Side-chain changes in a minibinder for a peptidyl-prolyl isomerase

The target is a peptidyl-prolyl cis-trans isomerase from Myxococcota, possibly a single domain of it: MSQSIAEGMVVGYRFTMIRREDGEELGGSPDGETDFYLHGAENIPPGLEAGLEGHKVGDKFQIDVDAAEGFGDRQDIEPIQVERSQFGEGDELEVGASVVAESDDGEPFLLFVVDFDDDKVVLDPNHPLAGVDLRFDVEVVSVRDATESEREHGHPHEGHHHHDH

The starting design is a 91-residue minibinder: GKKEPGGIKRLIYFNPRKRKVYYNKASEENSDFAEILFEYFEIAFLQEFDRTEEEKEKIYKKIDKYFKRPLYREIFKSLLRNLFFFRYRKR

Co-folded model of the target and the binder:
Amino acid sequence: MSQSIAEGMVVGYRFTMIRREDGEELGGSPDGETDFYLHGAENIPPGLEAGLEGHKVGDKFQIDVDAAEGFGDRQDIEPIQVERSQFGEGDELEVGASVVAESDDGEPFLLFVVDFDDDKVVLDPNHPLAGVDLRFDVEVVSVRDATESEREHGHPHEGHHHHDH
Amino acid sequence: GKKEPGGIKRLIYFNPRKRKVYYNKASEENSDFAEILFEYFEIAFLQEFDRTEEEKEKIYKKIDKYFKRPLYREIFKSLLRNLFFFRYRKR
Repeated sequence: MSQSIAEGMVVGYRFTMIRREDGEELGGSPDGETDFYLHGAENIPPGLEAGLEGHKVGDKFQIDVDAAEGFGDRQDIEPIQVERSQFGEGDELEVGASVVAESDDGEPFLLFVVDFDDDKVVLDPNHPLAGVDLRFDVEVVSVRDATESEREHGHPHEGHHHHDH
Repeated sequence: GKKEPGGIKRLIYFNPRKRKVYYNKASEENSDFAEILFEYFEIAFLQEFDRTEEEKEKIYKKIDKYFKRPLYREIFKSLLRNLFFFRYRKR
């Protein structure tokens, strides 16, 4: 009897991520690659994880994920601009990259690069896909129990097979 | 009114594929958190193979103290979702 996806299992899967509003493909698993996550450990967007629950190897299906369970609802907060010089020499800025910032109170918070040029970087507390409703076209490739170490650390160890030097 | 960026003391650029960290200096605790988090993503999700199991275990122990604190845990979850986006987005 094949295992159904449940908390504590390492799941291998393939997916395509689509914007529901207009059907635009936003990304997905590279051709020929299987991606892995630990179910119940918040490794992937919560709506995607919930939609995978109970499925088995060989299932192909789609999961609708509202923004709140994807990359978050969009908050009405203005982006900020900072000088490009605050980023290190030779950096490789990309739209969507994360910036961990510190408030005056010493508390960390997260910003995302949403635009930049040679002089400035525009940072937004909203994720680039905040407010975006998604669809995932999914194929389940493998399901196995996680090891004690994987459960303890909260992520799969598909890299246990090391290259011999 | 609009908030000025003067309330932001440290900017830490986090791109796990590039292994880059850029910033003005922040508190020692948050600098440590950002560096440890970056190392954690390297071993957990980017499958860095040049660390011994002892070195990995040291990183796990360091990050675990932050994961128990709600604010840091939420930042971790948000960064993990962004790693997902960043890795799989169409260019």

The site includes a hydrophobic patch formed by the target's Phe15, Ile44, Pro45, Leu48, Phe71 and Phe136, with acidic residues such as Asp35, Glu42 and Glu94 around the interface. The binder's third helix lies against this patch, its opening loop follows the target strand from Ser98 to Glu102, and its first two helices meet the target's His155. Every structure and outcome here is a computed prediction, with no affinity measurement behind it.

Step 1. Is the binder better, worse or tied with tyrosine in place of Phe14, valine in place of Ser27 and tyrosine in place of Phe85? Prediction: tied, so the starting design remains the running best. In the opening loop, Tyr14 loses a backbone hydrogen bond to the target's Ser98, and Val27, lacking a hydroxyl, lets go of the target's Glu102. In the third helix, Tyr85 keeps the old ring's contacts. The lost bonds seem to cost little overall.

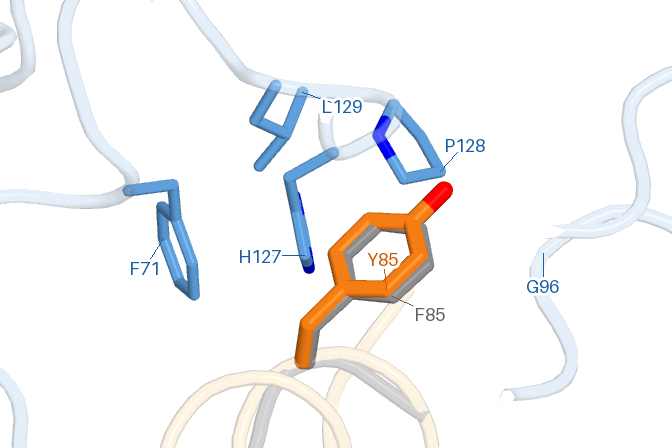
Tyrosine in place of Phe85 near the target's Phe71, His127, Pro128 and Leu129, with the old side chain gray, the new one orange and target residues blue. Here and below, any dashes link polar atoms that lie close in one sampled model; the discussion ignores those that don't recur across predictions.

Step 2. How well does the binder hold with leucine in place of Lys20? Prediction: probably about as well as before, and the replacement is set aside. This loop lysine only grazes the target's Gly90, and leucine finds no lasting partner, so little seems to be at stake.

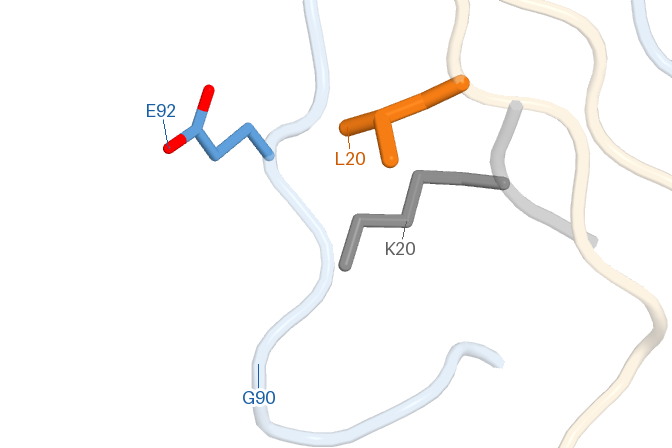
Leucine in place of Lys20, with the target's Gly90 and Glu92.

Step 3. What should we expect from histidine in place of Leu71, asparagine in place of Arg73 and lysine in place of Arg91? Prediction: no real effect on binding, and none is kept. In the third helix, His71 gains a hydrogen bond to the backbone of the target's Pro108, while Asn73 gives up a salt bridge to the target's Glu42. These may cancel. Position 91 makes no stable contact either way.

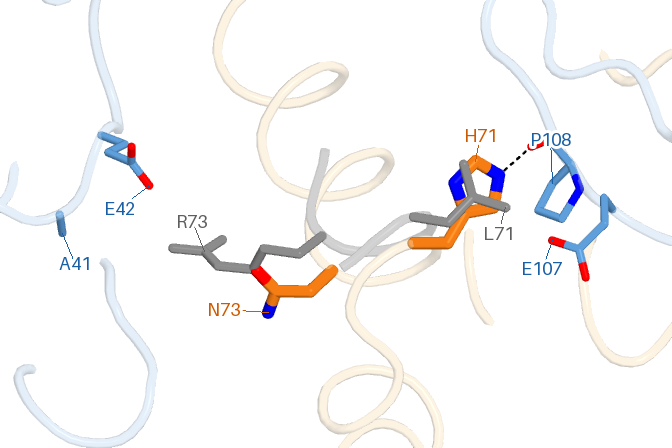
Histidine in place of Leu71 and asparagine in place of Arg73, with the target's Glu42, Glu107 and Pro108.

Step 4. Does affinity fall with leucine in place of Lys20, tyrosine in place of Arg81 and tyrosine in place of Phe85? Prediction: no, it seems to rise, and all three enter the running best. Arg81, in the third helix, touches only the target's Phe71. Tyr81 also lies against the target's Glu42, Ile44, Pro45 and Pro46 and hydrogen-bonds to the Glu42 backbone, as suits a flat ring with a polar tip. Leu20 makes no lasting contact and Tyr85 keeps the same neighbors, so Tyr81 is the likeliest contributor, though it is not tested alone.

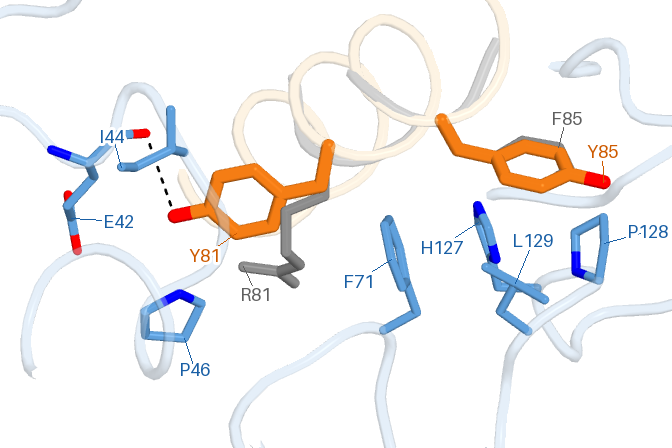
Tyrosines in place of Arg81 and Phe85, with the target's Glu42, Ile44, Pro46, Phe71 and His127.

Step 5. Is histidine in place of Tyr88 better, worse or a tie? Prediction: better, and it joins the running best. At the end of the third helix, histidine still rests on the target's Phe15 and keeps the hydrogen bonds to its Gly28 and Asp35, but no longer reaches its Ser29 and Pro30. The smaller polar ring may fit more comfortably, although the contacts alone do not explain the gain.

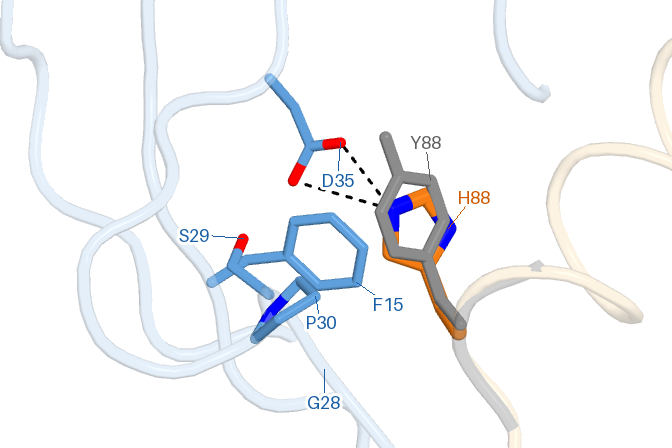
Histidine in place of Tyr88, with the target's Phe15, Gly28, Ser29, Pro30 and Asp35.

Step 6. How does the binder fare with leucine in place of Arg17, phenylalanine in place of Leu79 and glutamine in place of Asn82? Prediction: it probably binds less well, so the running best stands. Leu17 cannot form arginine's salt bridge to the target's Glu94. In the third helix, the longer Gln82 loses a hydrogen bond to the target's Ser98, while Phe79 spreads onto that serine and the neighboring Val100. Lost polar bonds or crowding could be responsible.

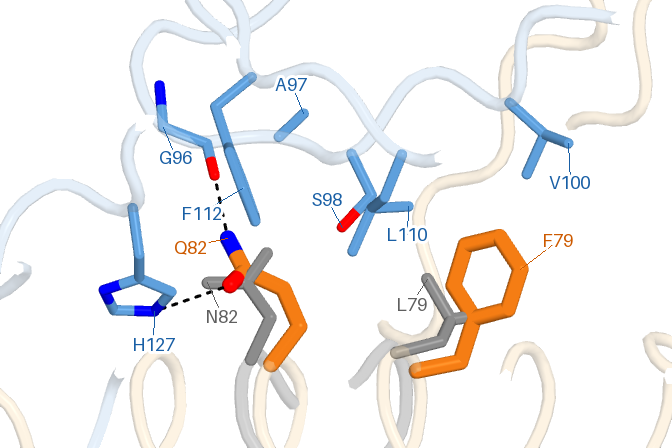
Glutamine in place of Asn82 and phenylalanine in place of Leu79, with the target's Ser98, Val100, Leu110 and His127.

Step 7. What is the expected effect of threonine in place of Phe49? Prediction: essentially none, and phenylalanine stays. This loop ring leans on Gly159 and His160 in the target's histidine-rich tail. Threonine drops both contacts, which suggests they contribute little.

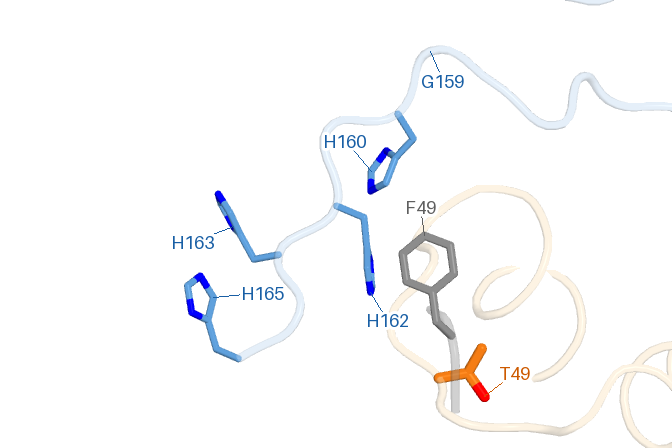
Threonine in place of Phe49, with the target's Gly159 and His160.

Step 8. Is affinity reduced by histidine in place of Gly7, asparagine in place of Ser31 and arginine in place of Tyr81? Prediction: yes, it seems to decrease, and none is kept. Arg81 retains only the target's Phe71, surrendering tyrosine's backbone hydrogen bonds and its packing along the target's Glu42 to Pro46. His7 swaps one hydrogen bond to the target's Asp104 for another, and Asn31 loses only a glancing contact. This again points to Tyr81 without isolating it.

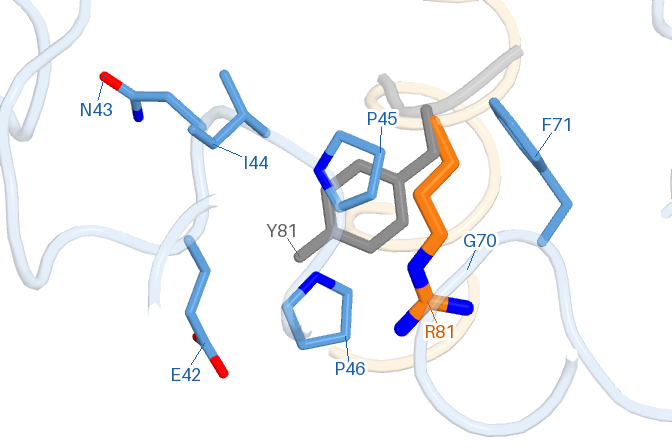
Arginine in place of Tyr81, with the target's Glu42, Asn43, Ile44, Pro45, Pro46 and Phe71.

Step 9. Better, worse or tied: lysine in place of Pro5, methionine in place of Leu71 and tryptophan in place of Arg73? Prediction: better, and this becomes the running best. Trp73 replaces the salt bridge to the target's Glu42 with a hydrogen bond, Met71 only brushes the target's Glu107 and Pro108, and position 5 stays unengaged. The binder also shifts, and its opening loop loses backbone bonds to the target. These contacts offer no clear reason for the gain.

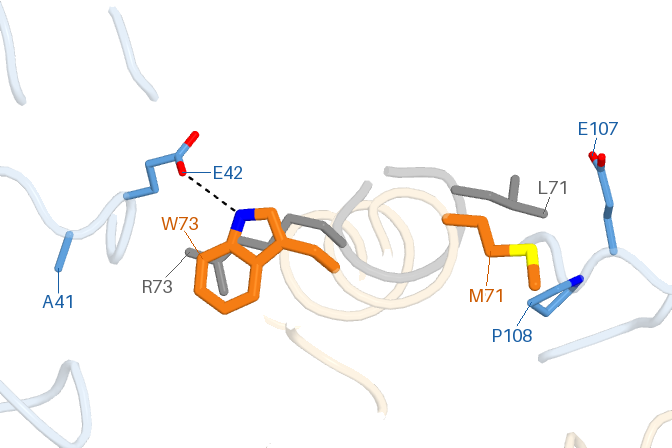
Methionine in place of Leu71 and tryptophan in place of Arg73, with the target's Glu42, Glu107 and Pro108.

Step 10. How well does the binder hold with phenylalanine in place of Tyr13, asparagine in place of Lys77 and glutamate in place of Arg89? Prediction: probably far less well, and all three are dropped. The model finds no reliable placement, so there are no new contacts to read. Tyr13 has no stable partner in the running best, but Lys77 and Arg89 form salt bridges with the target's Glu42 and Glu94. Removing both positive charges, and making one negative, plausibly hurts on this acidic surface.

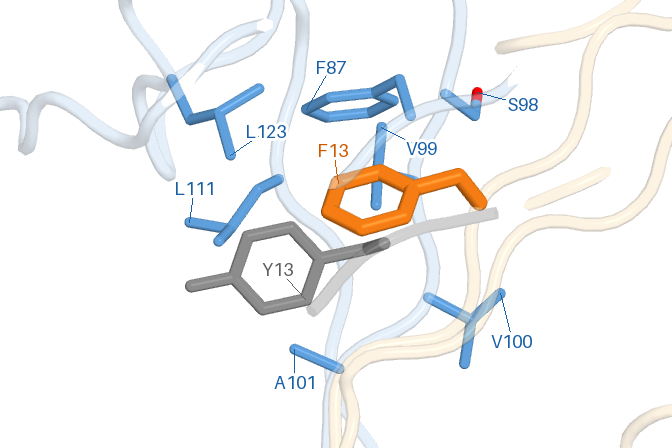
Phenylalanine in place of Tyr13, overlaid on the earlier design's pose, with the target's Phe87, Val99 and Ala101.

Step 11. What should come of phenylalanine in place of Tyr13, isoleucine in place of Leu46 and lysine in place of Tyr72? Prediction: greatly diminished binding, leaving the running best unchanged. Phe13 settles against the target's Phe87, Leu93, Ala97 and Val99, Ile46 skims its His160, and Lys72 still touches its Pro108. However, the binder moves, and its Ser27 and Asn30 lose hydrogen bonds to the target's Glu102. New hydrophobic contacts are evidently no guarantee, and the main cause is unclear.

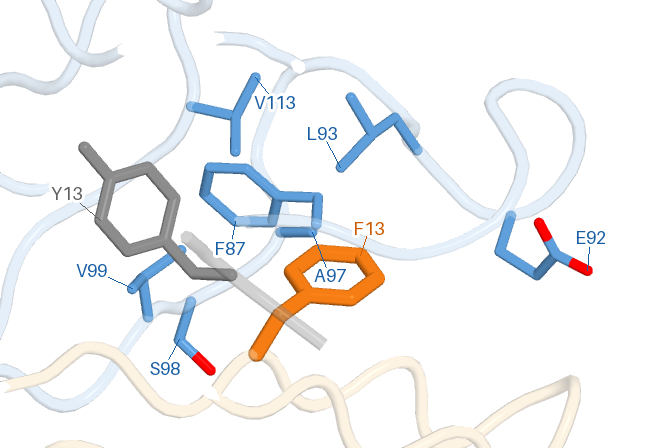
Phenylalanine in place of Tyr13, with the old binder overlaid on the new pose, near the target's Phe87, Leu93, Ala97 and Val99.

Step 12. Does affinity drop with arginine in place of Lys18, threonine in place of Tyr22 and tyrosine in place of Phe84? Prediction: yes, it seems to drop sharply, and none is kept. The two loop positions make faint contacts at most. Phe84, in the third helix, fills the target's hydrophobic patch. In the shifted complex, Tyr84 retains only Ile44 from that patch and hydrogen-bonds to the backbone of the target's Phe36. A hydroxyl unwelcome among nonpolar side chains is the likeliest explanation.

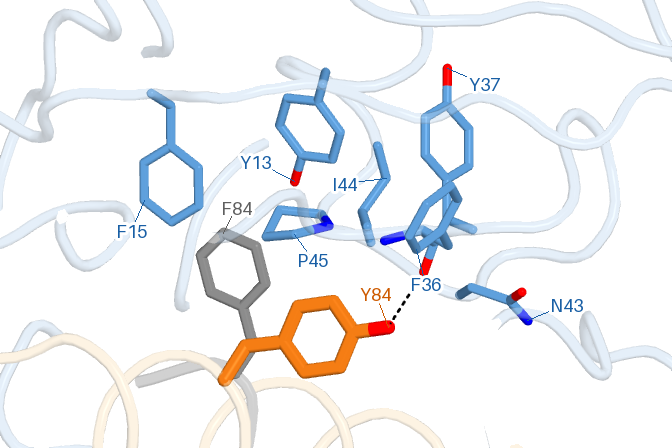
Tyrosine in place of Phe84, with the target's Phe15, Phe36, Ile44 and Pro45.

Step 13. Is the binder better, worse or tied with lysine in place of Asn15, asparagine in place of Pro16 and arginine in place of Asn82? Prediction: far worse, so the running best holds. The two loop positions have no lasting target contact before or after. Arg82 trades asparagine's hydrogen bonds to the target's Gly96, Ser98 and His127 for one to its Asn126 backbone, and the binder shifts. As in step 6, a longer side chain seems a poor match here.

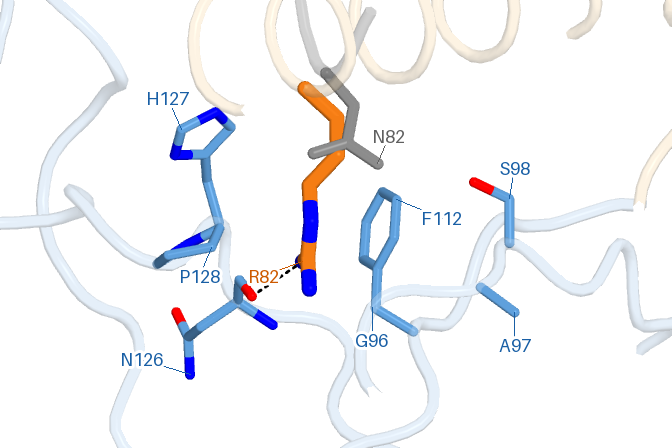
Arginine in place of Asn82, with the target's Gly96, Ser98, Phe112, Asn126 and His127.

Step 14. How well does the binder hold with serine in place of Glu4? Prediction: probably about as well as before, and glutamate stays. Neither residue engages the target from this spot near the chain's start. The binder repositions and its opening loop gains some packing, with no apparent benefit.

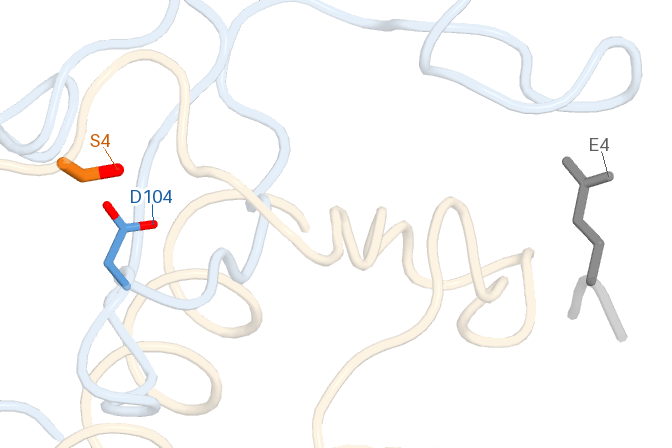
Serine in place of Glu4, with the old binder overlaid on the new pose, and the target's Asp104.

Step 15. What is expected from phenylalanine in place of Leu20, tyrosine in place of Phe45 and valine in place of Leu80? Prediction: diminished binding, and none is kept. Phe20 reaches the target's Asp91, while Tyr45 and Val80 stay against its His155 and Asn43. The binder shifts, and its Ser27 and Asn30 lose hydrogen bonds to the target's Glu102. That may contribute, but the replaced residues' own contacts do not explain the decline.

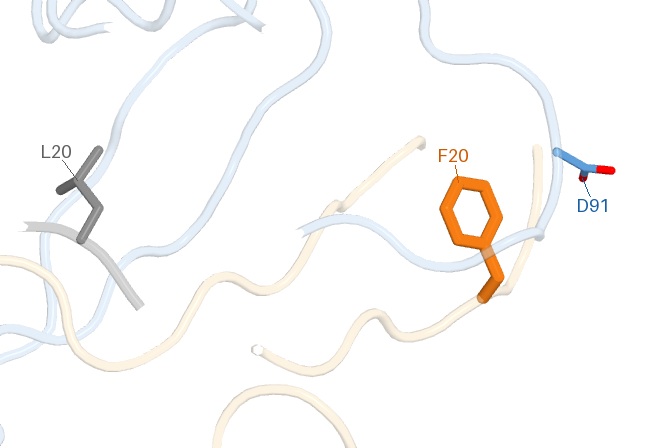
Phenylalanine in place of Leu20, with the old binder overlaid on the new pose, and the target's Asp91.

The overall best is the design from step 9, carrying Lys5, Leu20, Met71, Trp73, Tyr81, Tyr85 and His88. It is predicted to bind far better than the starting design, through a confidently modelled interface.

Its sequence is: GKKEKGGIKRLIYFNPRKRLVYYNKASEENSDFAEILFEYFEIAFLQEFDRTEEEKEKIYKKIDKYFKRPMYWEIFKSLLYNLFYFRHRKR

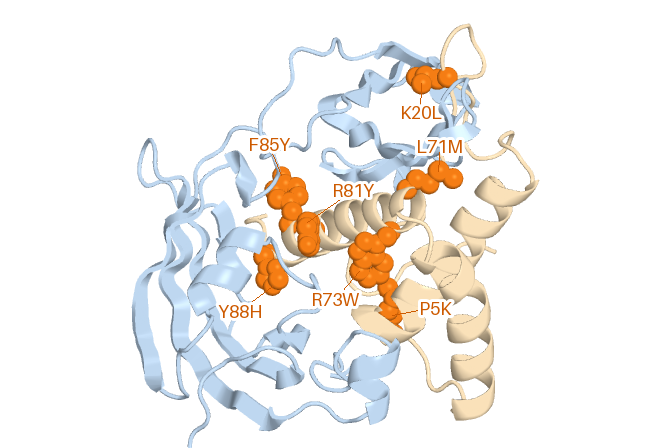
The final complex, with the target pale blue, the binder pale orange and side chains that differ from the start as orange spheres.

The predictions favor an interface carried mainly by the binder's third helix. They favor phenylalanine at 84 in the hydrophobic patch, tyrosine at 81 along the target's Glu42 to Pro46, and an aromatic ring at 85 against its Phe71 and His127. Position 82 suits a short amide that bonds to the target's Gly96, Ser98 and His127. Position 88 prefers histidine to tyrosine beside the target's Asp35, the only gain traced to a single replacement. Positive charges at 77 and 89 complement the target's Glu42 and Glu94, while the binder's Ser27 and Asn30 add bonds to the target's Glu102.

The predictions argue against a hydroxyl at 84, longer side chains at 82, arginine at 81 and removing the positive charges at 77 and 89. Phenylalanine at 13 is also suspect. Each of these warnings comes from combined replacements, so each remains an inference.